Side-chain replacements in a nanobody against a Thalassolituus glutaredoxin family protein

The surface covered by the starting nanobody lay mainly on the target's last helix and a neighbouring strand and loop. It mixed exposed lysines and an arginine with a patch of histidine, isoleucine and proline.

Target: MQRILILLIAAGAAYYVLNPSSSGTTPSAASGRVYIEPGAYRNVQVELYATDWCPYCKQARAFMDKEGISYIEYNVEQDVAALQRQKALLGEKYNPSKANVPFFVANGHTKKGYSEARFIKFLQIAAAAPK

Starting nanobody: QVQLVESGGGLVQAGGSLRLSCAASGSLSNIISMGWYRQAPGKQRELVAAIISKGGRIYADSVKGRFTISRDNAKNTVYLQMNSLKPGDTAVYYCNLERRDRGIDYEYWGQGTQVTVSS

Predicted complex (target, then binder):
Amino acid sequence: MQRILILLIAAGAAYYVLNPSSSGTTPSAASGRVYIEPGAYRNVQVELYATDWCPYCKQARAFMDKEGISYIEYNVEQDVAALQRQKALLGEKYNPSKANVPFFVANGHTKKGYSEARFIKFLQIAAAAPK
Amino acid sequence: QVQLVESGGGLVQAGGSLRLSCAASGSLSNIISMGWYRQAPGKQRELVAAIISKGGRIYADSVKGRFTISRDNAKNTVYLQMNSLKPGDTAVYYCNLERRDRGIDYEYWGQGTQVTVSS
Repeated sequence: MQRILILLIAAGAAYYVLNPSSSGTTPSAASGRVYIEPGAYRNVQVELYATDWCPYCKQARAFMDKEGISYIEYNVEQDVAALQRQKALLGEKYNPSKANVPFFVANGHTKKGYSEARFIKFLQIAAAAPK
Repeated sequence: QVQLVESGGGLVQAGGSLRLSCAASGSLSNIISMGWYRQAPGKQRELVAAIISKGGRIYADSVKGRFTISRDNAKNTVYLQMNSLKPGDTAVYYCNLERRDRGIDYEYWGQGTQVTVSS
């Protein structure tokens, strides 16, 4: 909601997305979006293992920024300790011949790879986990 | 070490119903979620519905009110009841299971079952 409000502030709209025209230009079938209660994962902090060049990492950052999801990012090409943690957390799923980013950790849960649908489910799993 | 076998796909007229089943076997301790994704030609795979073991059920907006996910825990089987089917529901439907083993989350996929909704 806050990321949408940023667009409204730039447009000077009266209340939340007055520019629903811009949000409403996307047909309902465009993404098959899973609707989640605003603020459902405000208390979930995501650890993002990424590189600067990774296109799906860019998509994940954009989504988390838009939805106001708290995250800490580690660059696995520049941070040897982060790379070693990623390898340990992926275990046998680590593929030395392929990119292993983006990789996410939240509340003890892990996810390799990004699509919006899979990431929303990951956030819901993390939000339901005991801390 | 987990196998997922989907069944129940097929051809149906718009407005009709289908029920998909997915039976899980293998190493099934600590299941985190079971659910369904779908992929139409030329499109990205999208979530349809899921049951999170420590949470509720999730539905894509496009299927809410028409599709119902359920699980038989004794059989480790998840079902997708699809009512009021539309041509836009045509896709390959994939069963998905996530489980935790020794601190690592694992994701497993079925082979997919075709659902075709004719107008």

All structures and binding effects described here were computed, not measured. Numbering runs sequentially along each chain, without an antibody scheme.

At the outset, the binder's CDR2 rested on target Val34, Lys121, Gln124, Ile125 and Pro130, while CDR3 formed salt bridges with target Lys111, Arg118 and Lys121. Each mutant was built on and compared with the best design so far, called the template.

Mutant 1. K54Y replaced a CDR2 lysine that lay against target Pro130. Predicted affinity rose, and Tyr54 entered the template. In a shifted pose, the tyrosine hydrogen-bonded to target His109 and packed against His109, Ala128, Ala129 and Pro130. A ring with a polar tip probably suited this largely nonpolar patch better than a flexible, charged chain.

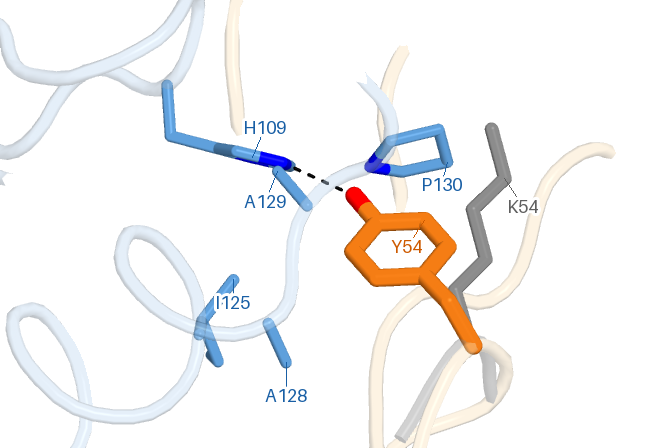
K54Y near target His109, Ala128 and Pro130, with the old binder overlaid on the new pose (old side chain gray, new orange, target residues blue). In every panel, a dashed line is a polar contact in that particular model; the text counts only contacts that most of the models share.

Mutant 2. I52P changed a CDR2 isoleucine that packed against target Gln124 and Ile125. Predicted affinity fell sharply. Proline made no lasting contact, the pose moved, and CDR3 lost contacts with target Leu89, His109 and Thr110. Proline's short reach and constrained backbone may both have unsettled the loop.

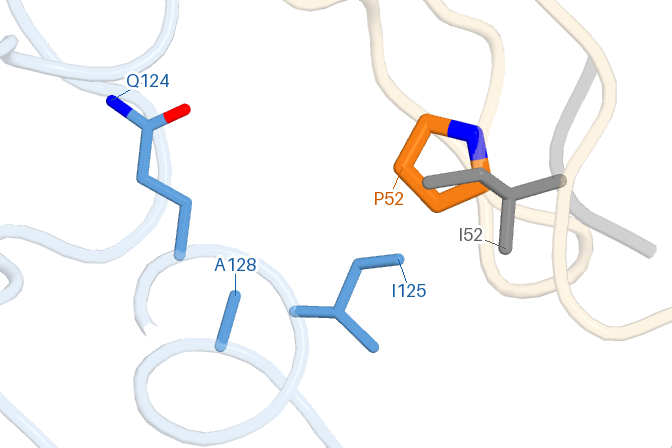
I52P beside target Gln124, Ile125 and Ala128.

Mutant 3. R57I replaced a CDR2 arginine with no stable target contact. The result was a rise in predicted affinity, and Ile57 was kept. The pose shifted, with Ile57 packing on target Arg33 and Tyr35 and forming backbone-to-backbone hydrogen bonds with Val34 and Ile36. Binder Ile52 and Ile58 also reached target Ile36, and binder Tyr59 reached Tyr35. A β-branched residue favors an extended backbone, which may have encouraged this strand-like pairing, as may removing a positive charge near target Arg33.

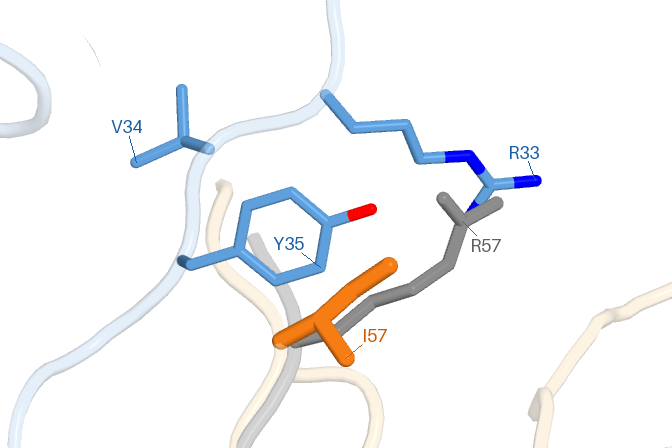
R57I with target Arg33, Val34 and Tyr35, the old binder overlaid on the new pose.

Mutant 4. Y54W enlarged the binder ring that sat against target His109 and Ala128 to Pro130. Predicted affinity fell, so tyrosine stayed. Tryptophan kept that packing and added Ile125, but hydrogen-bonded to the backbone of Ala128 instead of to His109. The His109 bond, or the fit of the smaller ring, seemed to matter more than extra surface.

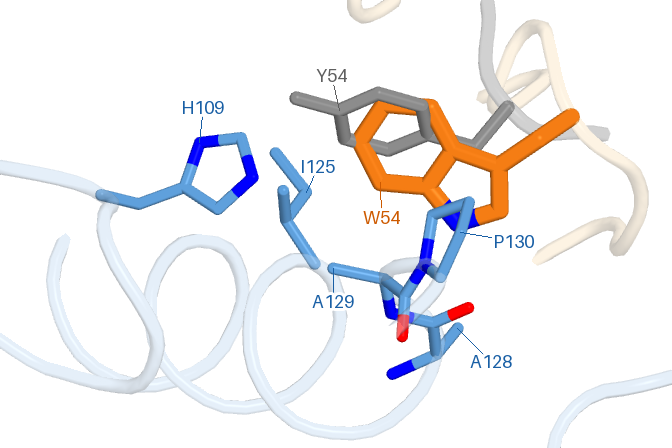
Y54W among target His109, Ile125, Ala128, Ala129 and Pro130.

Mutant 5. R100F removed a CDR3 arginine that hydrogen-bonded to the backbone of target Gly108. This lowered predicted affinity. Phenylalanine packed on target His109, but its side chain could not donate a hydrogen bond, and binder Arg102 lost a salt bridge to target Glu92. The new packing apparently did not repay the polar losses.

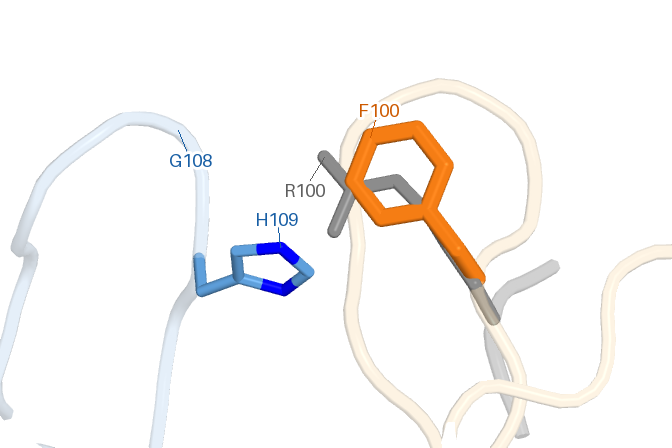
R100F next to target Gly108 and His109.

Mutant 6. I58V/N96K altered binder Ile58, which lay on target Ile36 and Gln124, and Asn96, which hydrogen-bonded to target Lys121. Predicted affinity dropped steeply, and no reliable pose emerged. A lysine facing Lys121 could have been repelled, and valine offered less packing surface, but the two effects could not be separated.

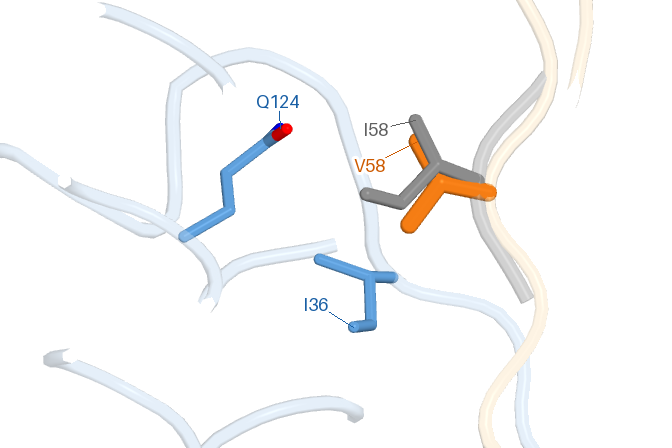
I58V near target Ile36 and Gln124, with the mutant overlaid on the template's pose.

Mutant 7. N96Y/D105T changed the same asparagine together with binder Asp105, which hydrogen-bonded to target Lys93, His109 and Thr110. A large fall in predicted affinity followed. With no trustworthy pose, new contacts could not be read. Crowding by tyrosine or disruption of the aspartate's bonds could have been responsible.

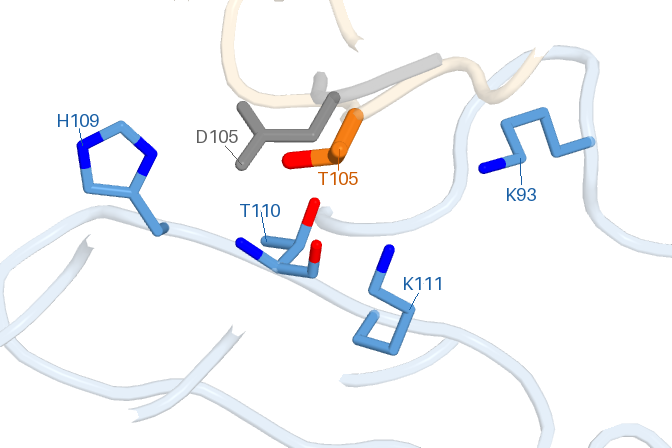
D105T by target Lys93, His109, Thr110 and Lys111, with the mutant overlaid on the template's pose.

Mutant 8. I57V trimmed the binder isoleucine that packed on target Arg33 and Tyr35 and paired with the backbone of Val34 and Ile36. Predicted affinity was essentially unchanged, and the template kept isoleucine. Valine retained the Ile36 backbone bond but packed on target Tyr15 instead. This tolerance fitted the idea that a β-branched residue mattered more than the exact packing partners.

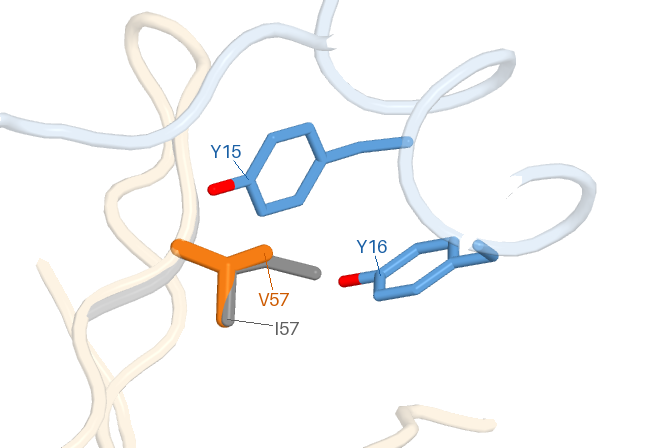
I57V with target Tyr15 and Tyr16, the old binder overlaid on the new pose.

Mutant 9. Y59D/E107W replaced binder Tyr59, which rested on target Tyr35, and Glu107, which formed salt bridges with target Lys111 and Arg118. Predicted affinity fell a long way, and the binder could not be placed with confidence. Losing aromatic packing, losing an acid between two basic residues, or both could explain this.

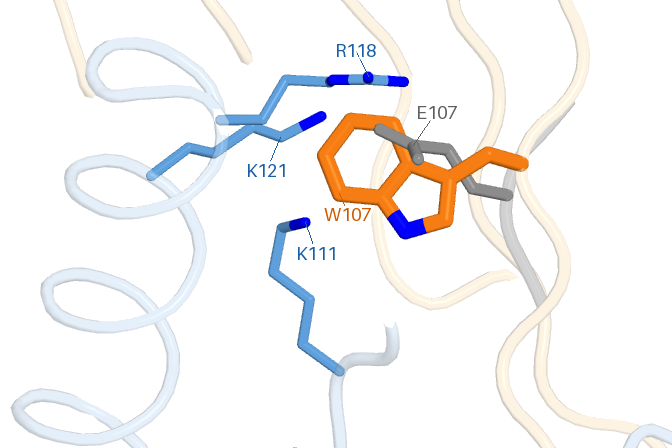
E107W near target Lys111, Arg118 and Lys121.

Mutant 10. Y54R/I57R put arginines in place of the binder tyrosine at target His109 and the isoleucine alongside target Arg33 to Ile36. Predicted affinity declined. In a shifted pose, Arg54 touched Ala128 and Pro130 but not His109, while Arg57 only grazed the target and the backbone pairing disappeared. Restoring Arg57 reversed mutant 3 and could alone have caused a decline, leaving the effect of Arg54 uncertain.

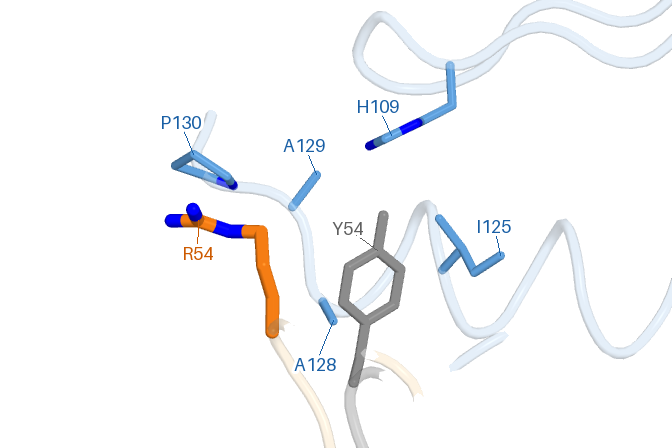
Y54R among target His109, Ile125, Ala128, Ala129 and Pro130.

Mutant 11. G55D added a side chain to a CDR2 glycine that had no persistent target contact. Predicted affinity went up, and Asp55 joined the template. Its backbone hydrogen-bonded to that of target Val34, although binder Ile32 left target Ile125. The side chain had no steady partner, so it may have acted through loop shape or longer-range attraction to target Arg33.

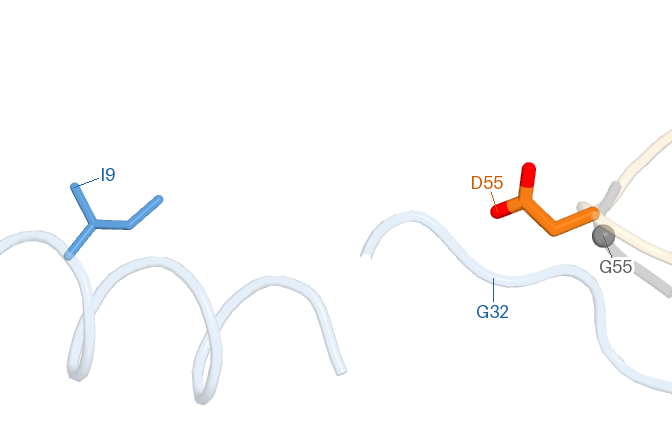
G55D with target Ile9 and Gly32.

Mutant 12. A50W/G103L enlarged two small binder residues, Ala50, which brushed target Lys121, and Gly103, which brushed target Gly108 and Thr110. Predicted affinity was far lower. Trp50 packed on Lys121 and Leu103 made only glancing contacts, while the pose shifted and binder Ile104 and Asp105 lost contacts with target Leu89, His109 and Thr110. Bulk at either position may have pushed CDR3 out of place.

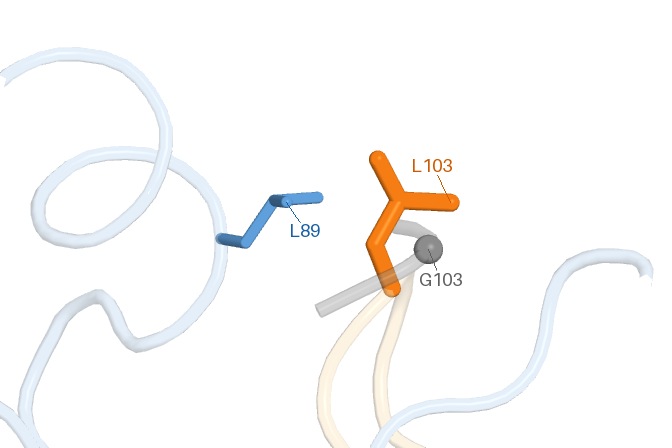
G103L beside target Leu89.

Mutant 13. I51E/D55R changed binder Ile51, in faint contact with target Arg33, and Asp55, backbone-bonded to target Val34. The pair reduced predicted affinity. Glu51 found no lasting partner, and Arg55 lay on target Ala128 without the Val34 bond. Charge reversal near Arg33 may have hurt, but so might a charge at position 51, which usually faces the nanobody core.

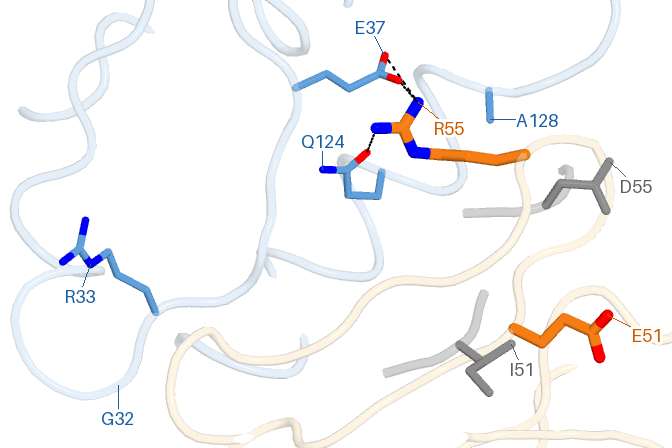
D55R and I51E with target Gly32, Arg33, Glu37, Gln124 and Ala128.

Mutant 14. D101E/Y106D replaced binder Asp101, which had no regular target contact, and Tyr106, which hydrogen-bonded to target Glu92 and packed on Lys93. Predicted affinity rose, and both replacements were carried forward. Glu101 still had no steady partner, whereas Asp106 formed a salt bridge with Lys93. The pose shifted, bringing binder Ile104 onto target Phe103 and Thr110 and binder Ile32 back onto Ile125. The charge pair or the better seating might have helped, but neither replacement was tested alone.

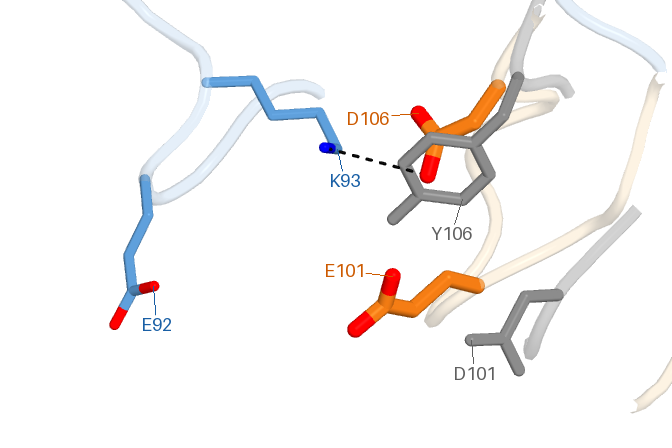
Y106D and D101E with target Glu92 and Lys93.

Mutant 15. D55G restored glycine in place of the binder aspartate whose backbone bonded to target Val34. Predicted affinity fell, so aspartate remained. Glycine made the same bond, which therefore could not explain aspartate's advantage. The pose shifted, and binder Tyr37, Tyr54 and Trp109 lost packing on target Ala117, His109 and Arg118, respectively. Aspartate may have helped hold the overall orientation.

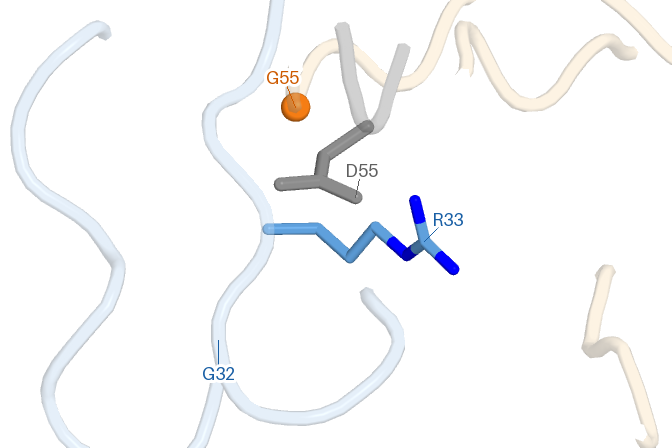
D55G near target Gly32 and Arg33.

Mutant 16. D106L removed the binder acid that paired with target Lys93. Predicted affinity held about level, and the template was unchanged. Leucine packed on Lys93, while binder Ile104 lost its contacts with target Phe103 and Thr110. Neither those contacts nor the salt bridge appeared essential, perhaps because packing along the lysine's hydrocarbon chain compensated.

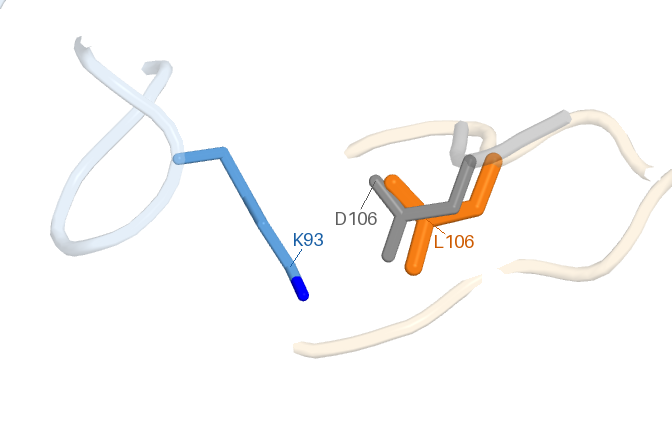
D106L beside target Lys93.

The best design overall was mutant 14, carrying K54Y/G55D/R57I/D101E/Y106D. Its predicted affinity was far above that of the start, and its interface was modelled with confidence.

Final nanobody: QVQLVESGGGLVQAGGSLRLSCAASGSLSNIISMGWYRQAPGKQRELVAAIISYDGIIYADSVKGRFTISRDNAKNTVYLQMNSLKPGDTAVYYCNLERRERGIDDEYWGQGTQVTVSS

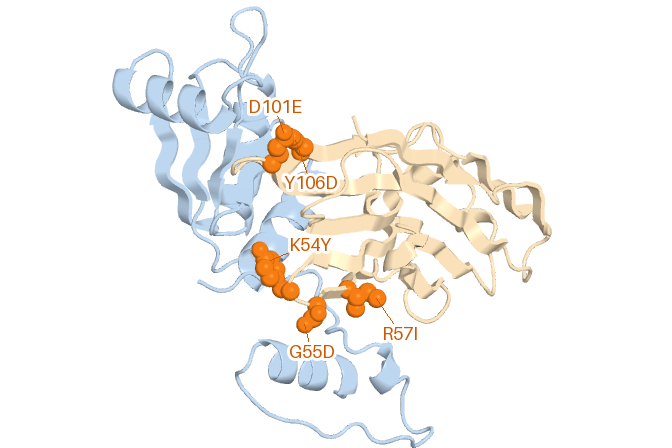
The final complex, with the target pale blue, the binder pale orange and the side chains that differ from the start as orange spheres.

In CDR2, the predictions favored tyrosine at binder position 54, bonding to target His109 and covering Ala128 to Pro130. They also favored aspartate at 55, isoleucine or valine at 57 for backbone pairing near target Ile36, and isoleucine over proline at 52.

In CDR3, they favored Arg100 as a hydrogen-bond donor to target Gly108, and accepted aspartate or leucine at 106 against target Lys93. Binder Asn96, Glu98 and Glu107 met the basic patch of target Lys111, Arg118 and Lys121, while binder Asp105 held target His109 and Thr110. These polar residues looked worth keeping, although Glu98 was never varied and the others changed only in double mutants.

The predictions argued against Pro52, Trp54, Gly55, Arg57 and Phe100 in the binder. On the weaker evidence of paired replacements, they also discouraged positive charge at 55 or 96 and added bulk at 50 or 103.